The target is the Retrotransposon Copia-like N-terminal domain-containing protein of Eragrostis curvula.

Target sequence: MTAESHMKNIKPFNGIDFPLWKEKVQDILKSLELDYVLHKDKPLPPSSDIEEYDEKMHEYQLKLEKWEKDNKFAKRIIKRSISEGIKGEFDDNEDTTASELFFLIELEHKRVSTRFLFTRLTTLRYDGYSGIVKHIRSMYDIAYELRSFGIELSDSFLEHCVETSLVNP

Starting minibinder sequence: SSSLEEILDEAVERVLSQLEDDMKGMSEGQKQILAIRVQNAIDQLFFNHFSENYPDIKDESDLKEAFEKFFNSDVIQEIIKFFLN

Predicted structure:
Amino acid sequence: MTAESHMKNIKPFNGIDFPLWKEKVQDILKSLELDYVLHKDKPLPPSSDIEEYDEKMHEYQLKLEKWEKDNKFAKRIIKRSISEGIKGEFDDNEDTTASELFFLIELEHKRVSTRFLFTRLTTLRYDGYSGIVKHIRSMYDIAYELRSFGIELSDSFLEHCVETSLVNP
Amino acid sequence: SSSLEEILDEAVERVLSQLEDDMKGMSEGQKQILAIRVQNAIDQLFFNHFSENYPDIKDESDLKEAFEKFFNSDVIQEIIKFFLN
């Protein structure tokens, strides 16, 4: 019944734990019977040369009206599920569908995360007094996360990053 | 930092400029999706190549040189072919 009730239990996505955010948004859309908008294209009008054109055009117009309402509602839910800092990147595209918006958020998260993690891995320096094993493990954790985005760093490169991080803080 | 981002962003623009005609039928959302997909492809290809070929990079000057050697016209055309299939 109430999207407001569902939305109260979602902390806006701020770049942390994307899989959880994705799952929660998909569950809300499904409970409101809006998830089809993510998977099915906007209705298209029938060609003017088919049989029963007037009947098919009427059916199209009904489907389009429902889709436009559902798409608008789904977009609002998606926009409310992301933080203001992220929301601004996506607000100015009125013609963007809910499906496109949802996919854009995922792609942008992958892009930002990949560049951030690679930069962090190559520039990270040991502070000199924290646990050195914890420091090295954190670097391997970064490399492991990069693998999930399709970036498989060679063992020799990763060892070099670790060595460099330990020299001349 | 800004040097690596500038290099990667410049490569993205070079690819997208060659895709302009193919983008004419796309909605704004579809264009944005394509742009980010191109960004991700370039990043993935470069970072994988970089780690395999330049384990001893010392600074951003070496990184820039590595990218300029990597991102040549053949790589650009290969990326374009992937997105035009």
């Amino acid at each position: 019944m109430t999207a407001e009730s569902h939305m109260k239990n979602i902390k806006p996505f701020n770049g942390i734990d994307f899989p959880l955010w994705k799952e929660k948004v998909q569950d809300i859309l499904k409970s409101l019977e809006l998830d089809y908008v993510l998977h099915k294209d906007k209705p298209l009008p029938p060609s003017s040369d088919i049989e029963e054109y007037d009947e098919k055009m009427h059916e199209y117009q009904l489907k389009l009206e429902k889709w436009e309402k559902d798409n608008k509602f789904a977009k609002r839910i998606i926009k409310r599920s992301i933080s203001e800092g992220i929301k601004g990147e996506f607000d100015d595209n009125e013609d963007t569908t809910a499906s496109e918006l949802f996919f854009l958020i995922e792609l942008e998260h992958k892009r930002v995360s990949t560049r951030f993690l690679f930069t962090r891995l190559t520039t990270l320096r040991y502070d000199g007094y924290s646990g050195i094993v914890k420091h090295i493990r954190s670097m391997y954790d970064i490399a492991y996360e990069l693998r999930s985005f399709g970036i498989e760093l060679s063992d020799s490169f990763l060892e070099h990053c670790v060595e460099t991080s330990l020299v001349n803080p | 930092s800004s040097s690596l981002e500038e290099i990667l962003d410049e490569a993205v623009e070079r690819v997208l400029s060659q895709l302009e005609d193919d983008m004419k039928g796309m909605s704004e959302g579809q264009k944005q999706i394509l742009a980010i997909r191109v960004q991700n492809a370039i990043d993935q290809l470069f970072f994988n190549h970089f780690s395999e070929n330049y384990p001893d990079i010392k600074d951003e000057s070496d990184l820039k040189e590595a990218f300029e050697k990597f991102f040549n016209s053949d790589v650009i055309q290969e990326i374009i072919k992937f997105f035009l299939n």

Every structure and binding outcome here is computed, and none comes from measurement.

The first trial makes G29E+F50Y in the binder's second helix. G29 grazes the target's T96, E100 and L104, while F50 rests against its F118 and F157. Compared with the starting design, the variant is predicted to bind far more weakly. No reliable pose emerges, so contacts cannot explain the loss. Glutamate may crowd a spot suited to glycine, but the tyrosine could share the blame.

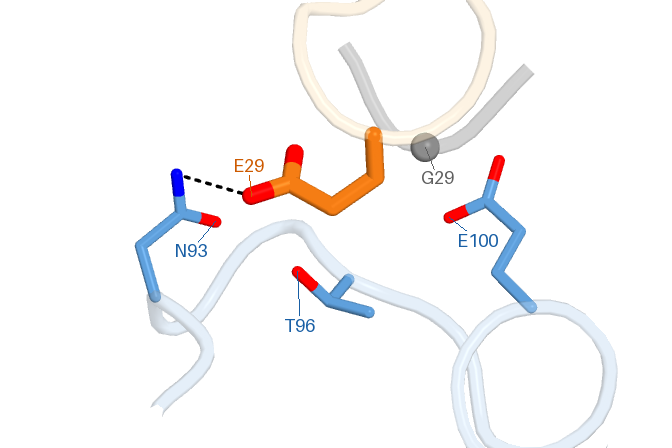
G29E beside target N93, T96 and E100, with the old side chain gray, the new one orange and target residues blue. Only one of the repeated predictions is pictured each time, with dashes for its possible hydrogen bonds; only those that persist from model to model count as bonds in the text.

L4F+R37Q changes L4, a first-helix residue that scarcely reaches target T119, and R37, which lies against target L107 from the second helix. With these substitutions, the binder is expected to bind better. F4 meets target F118 and Q37 keeps the L107 contact, although hydrogen bonds to target E100 and R111 lapse elsewhere. Either the aromatic contact or reduced positive charge near a basic target helix could help. The variant becomes the current lead.

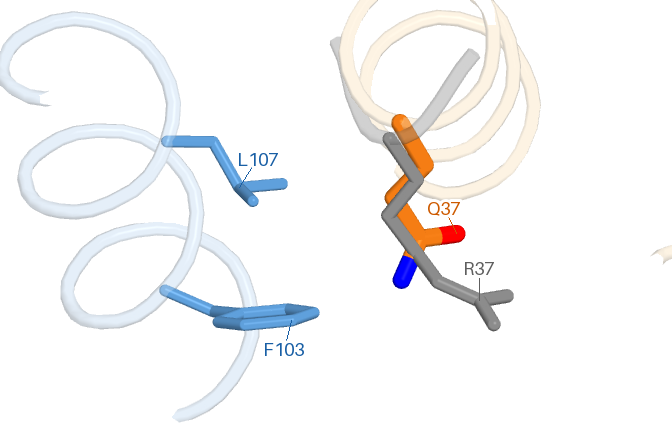
R37Q with target F103 and L107.

Q39Y+F47Y alters Q39, which leans on target R111, and F47, which nestles among target T114, F118 and I151. Were the current lead to take on both, the predicted result would be a loss of binding. Y39 keeps R111 and adds a hydrogen bond to target R115, but Y47 leaves T114, and binder S51 loses a hydrogen bond to target S154. The added bulk may unsettle the helix's fit.

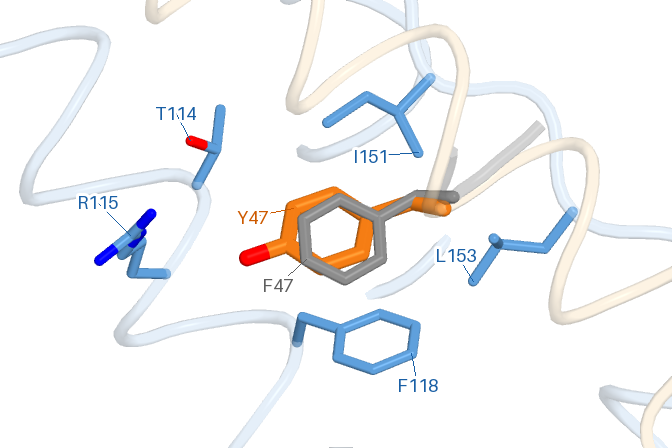
F47Y among target T114, R115, F118, I151 and L153.

G29K+F47V replaces the glycine near target T96 and E100 and the ring lodged against target T114, F118 and I151. For modelled binding, the pair is very harmful. The complex cannot be placed with confidence, so crowding by lysine and a gap left by valine are only conjectures.

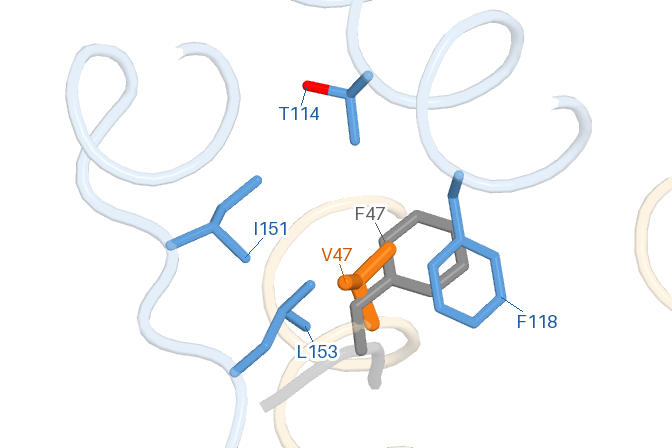
F47V with target T114, F118, I151 and L153.

E5A+F50M changes E5, in faint contact with target R115, and F50, which spans target F118 and F157. The pair seems to leave predicted affinity about intact, and the current lead stays. M50 keeps only F118. In the following binder loop, Y54 releases target S156, F157 and H160, while P55 and D56 pick up F157 and H160, perhaps compensating.

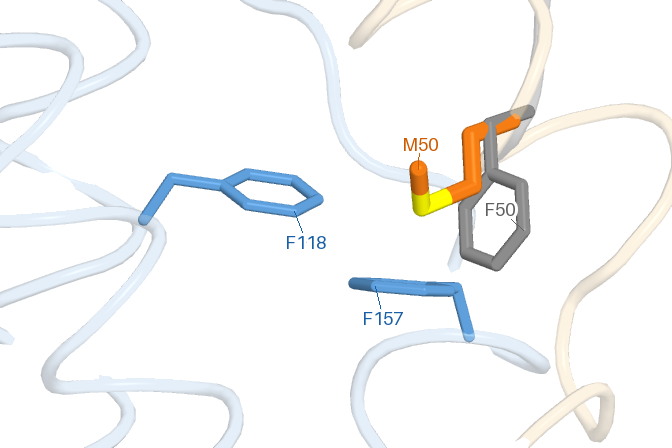
F50M with target F118 and F157.

G29L+I36M alters the glycine by target T96 and E100 along with I36, which touches target L107 and R111. In this variant, the binder's computed hold is much weaker. L29 presses against target T96, E100 and L104, and M36 against L104, L107 and E108, while binder I33, N40 and S51 lose contacts. Every replacement of G29 accompanies a large loss, suggesting that there is little room here, though none is tested alone.

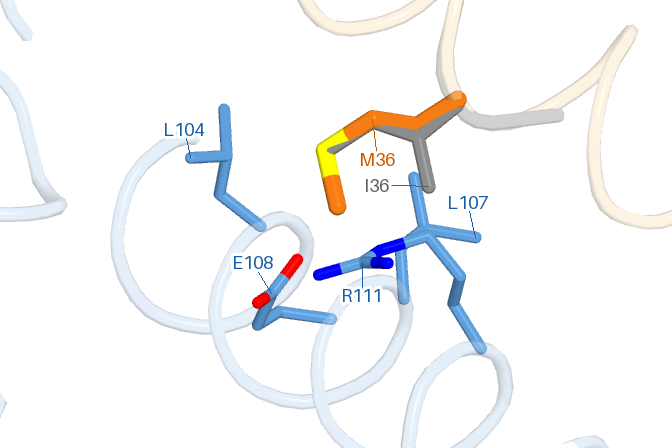
I36M with target L104, L107, E108 and R111.

F47Y+F50L changes both rings that share target F118, with F47 also touching T114 and I151, and F50 touching F157. The variant and the current lead are predicted to bind about equally, and the pair is not kept. Y47 retains F118 and I151, and L50 retains F118. This patch apparently accepts other large, mostly nonpolar side chains, which casts suspicion on Q39Y in the earlier pairing.

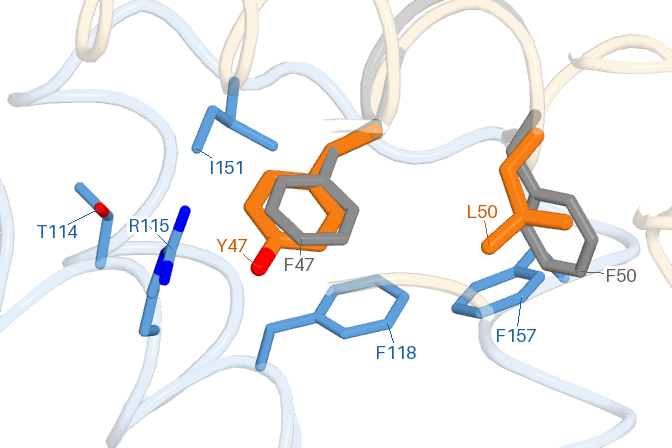
F47Y+F50L with target T114, R115, F118, I151 and F157.

In N40L+Y54F, the outgoing N40 hydrogen-bonds to the backbone of target L107 and lies along K110 and R111. Y54 touches target S156, F157 and H160, hydrogen-bonding to the last. If both are replaced, the binder is expected to bind about equally well, so the current lead stands. L40 contacts L107, K110 and R111, and F54 keeps F157 and H160. Nonpolar contact, perhaps aided by a restored bond from binder Q39 to R111, seems to offset the missing hydrogen bonds.

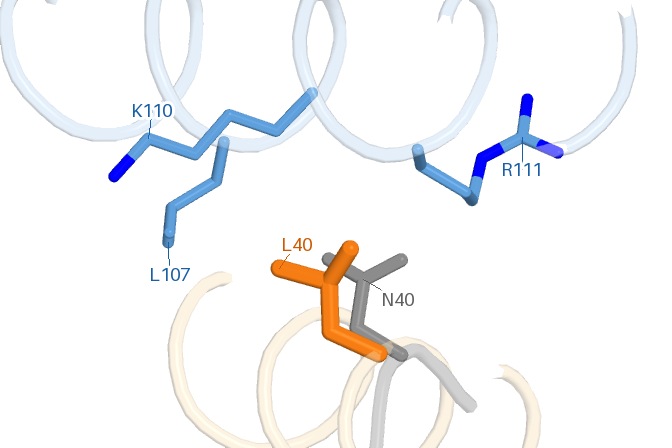
N40L with target L107, K110 and R111.

F47A+N48F replaces the ring against target T114, F118 and I151 and the amide bonded to the backbone of target G150 and E152. Adopting the pair would bring a large predicted loss of binding. A47 reaches only I151, and F48 finds no lasting contact. Alanine probably leaves the hydrophobic patch underfilled, and a phenyl ring cannot replace an amide's hydrogen bonds.

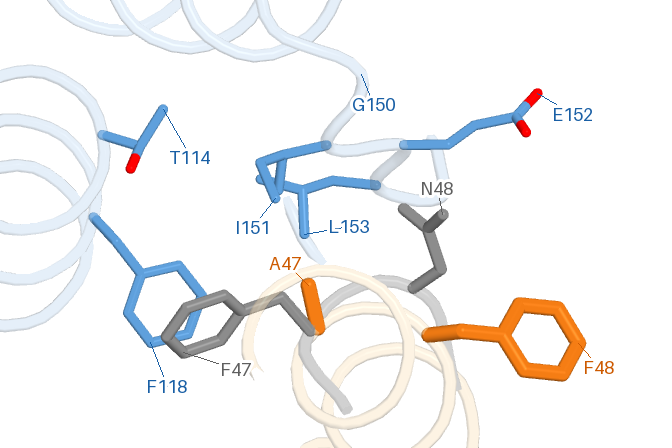
F47A+N48F with target T114, F118, G150, I151, E152 and L153.

Q39N+D43E shortens the amide beside target R111 and lengthens the acid paired with target R115. The combination is harmful to predicted binding. E43 keeps the salt bridge and N39 adds a hydrogen bond to R115, yet binder N40 loses its contacts with target L107 and R111. Side-chain length may matter even when the chemistry is conserved.

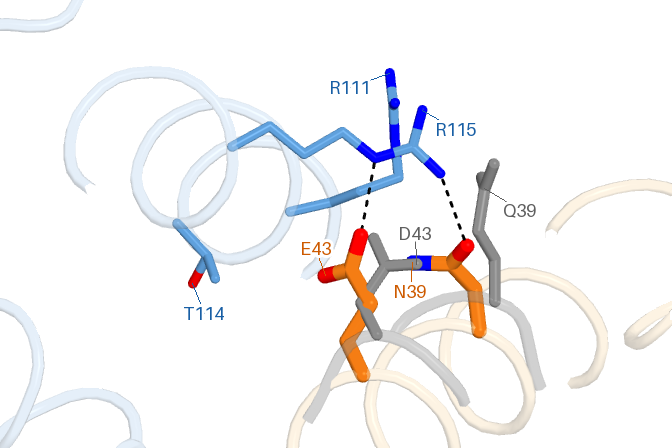
Q39N+D43E with target R111, T114 and R115.

E5R+Y54H changes the acid at the fringe of target R115 and the loop tyrosine on target S156, F157 and H160. The pair appears to diminish computed affinity. R5 brings positive charge close to R115, and H54 makes no persistent contact. Repulsion, the lost loop contact or both could be responsible.

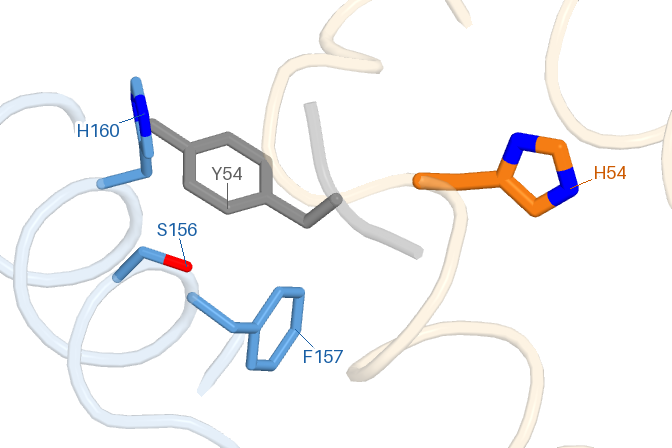
Y54H with target S156, F157 and H160.

N40D+F47Y alters the amide beside target L107, K110 and R111 and the ring on target T114, F118 and I151. The modelled hold of this variant is far weaker. Y47 keeps those partners, whereas D40 trades its contacts for a salt bridge with K110, and binder Q37 and Q44 let go of target L107 and G150. Since F47Y is tolerated alongside F50L, aspartate is the likelier cause, perhaps because a charge is costly to bury.

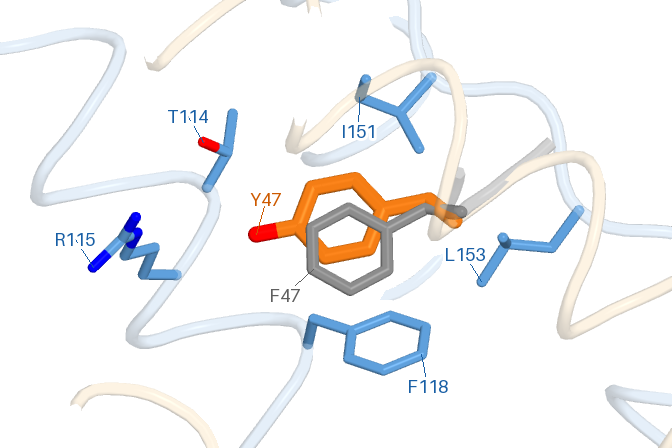
F47Y beside target T114, R115, F118, I151 and L153.

F50L+S51L replaces the ring on target F118 and F157 and a serine that touches target L153 and F157 and hydrogen-bonds to S154. Against the current lead, the variant is predicted to bind more weakly. L50 keeps F118, and L51 keeps L153 and F157 but forms no bond to S154. Given the earlier tolerance of F50L, losing the small polar serine is the more plausible reason.

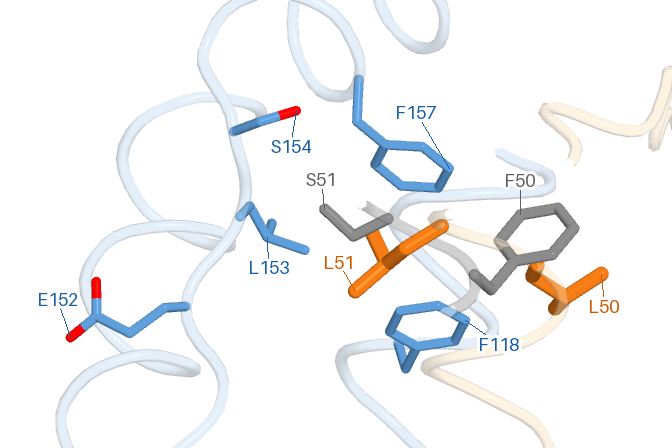
F50L+S51L with target F118, E152, L153, S154 and F157.

N40Q+Q44K changes N40, set against target L107, K110 and R111, and Q44, which touches target G150 and I151 and bonds to the G150 backbone. With these substitutions, the binder is expected to bind worse. Q40 retains only the L107 backbone bond, K44 touches only I151, and binder N48 also loses its bond to G150. A looser fit at either site could account for this.

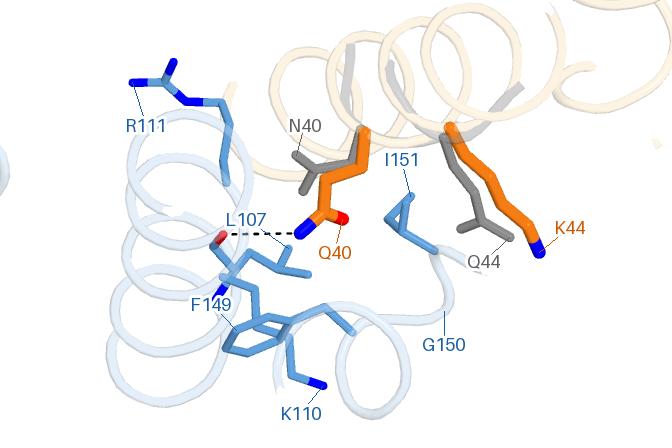
N40Q+Q44K with target L107, K110, R111, F149, G150 and I151.

E28H+N48Q alters E28, which skims target N93 from the start of the second helix, and N48, bonded to the backbone of target G150 and E152. Were the binder to take on both, predicted binding would improve. H28 contacts target D91 and N93 and hydrogen-bonds to D91, Q48 keeps the E152 bond, and binder S27 regains its bond to target E100. Exchanging an acid for a hydrogen-bond donor near D91 plausibly helps, although neither substitution is isolated. This variant becomes the current lead.

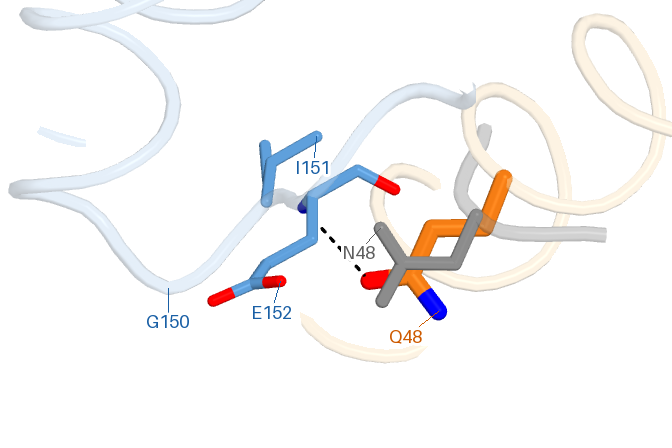
N48Q with target G150, I151 and E152.

D43Y+Q48K replaces the acid paired with target R115 and the amide bonded to the backbone of target E152. For computed binding, the pair is severely harmful. Y43 lies against target T114 and R115 without a salt bridge, K48 has no stable partner, and binder N40 and Q44 lose their bonds to the target backbone. The loss of this polar network probably explains the decline.

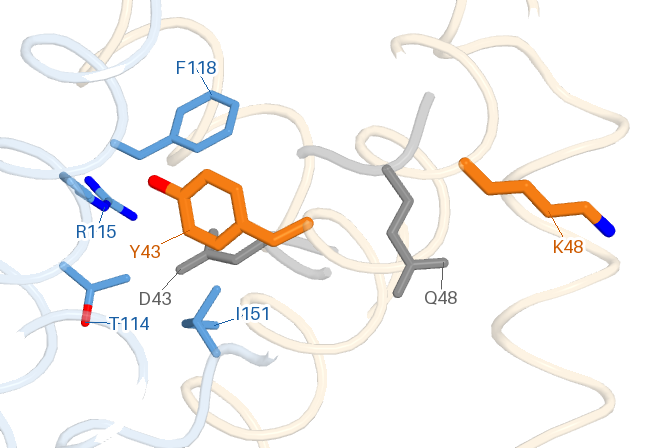
D43Y+Q48K with target T114, R115, F118 and I151, the old binder laid onto the new pose.

F47M+P55T changes F47, now against target T114, R115, F118 and I151, and the loop residue P55, on target F157 and H160. The pair seems to leave predicted affinity roughly unchanged and is not carried forward. M47 keeps all but T114, while T55 gives up F157 and bonds to H160 through its own backbone. Methionine is apparently large and nonpolar enough to stand in for the ring.

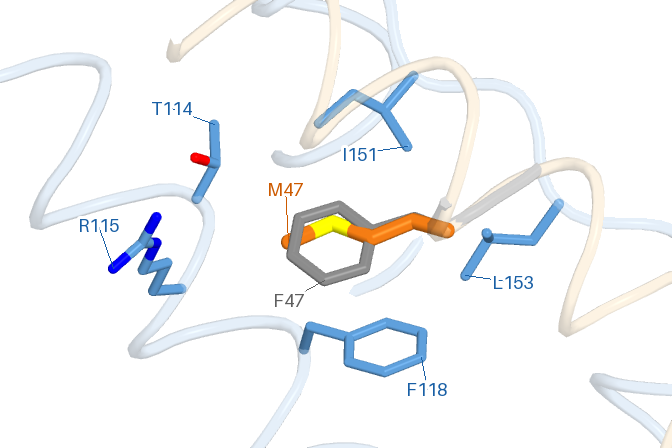
F47M with target T114, R115, F118, I151 and L153.

The best design overall carries L4F+E28H+R37Q+N48Q. Its interface is confidently modelled, and it is predicted to bind far better than the starting design.

Final sequence: SSSFEEILDEAVERVLSQLEDDMKGMSHGQKQILAIQVQNAIDQLFFQHFSENYPDIKDESDLKEAFEKFFNSDVIQEIIKFFLN

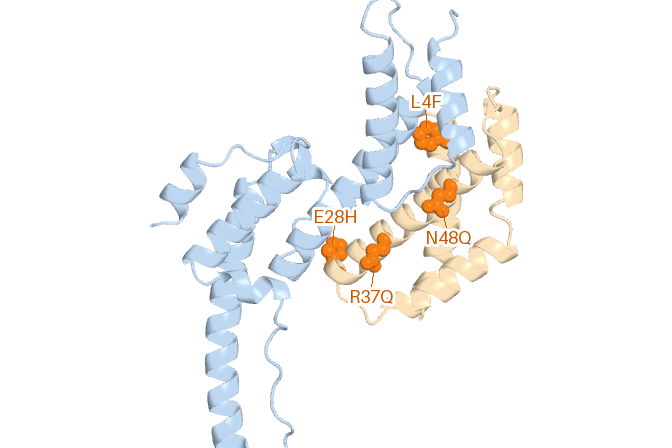
The final complex, with the target pale blue, the binder pale orange and side chains that differ from the start as orange spheres.

The predictions favor a binder whose second helix combines hydrophobic contact with well-placed polar groups. Binder I33 and I36 cover target F103, L104 and L107, while large nonpolar side chains at 47 and 50 cover target F118, I151 and F157. Phenylalanine serves at both, with tyrosine or methionine tolerated at 47 and leucine or methionine at 50 in some pairings. The favored polar residues are aspartate at 43 for target R115, amides at 44 and 48 for the target backbone at G150 and E152, and serine at 51 for target S154. Binder position 39 does best as glutamine, and 40 accepts asparagine or leucine. The predicted gains come in pairs, F4 with Q37 and H28 with Q48.

As far as paired substitutions can show, the predictions disfavor a bulky residue at binder position 29, a small one at 47, aspartate at 40, arginine at 5, and removal of the polar anchors at 43, 44, 48 and 51.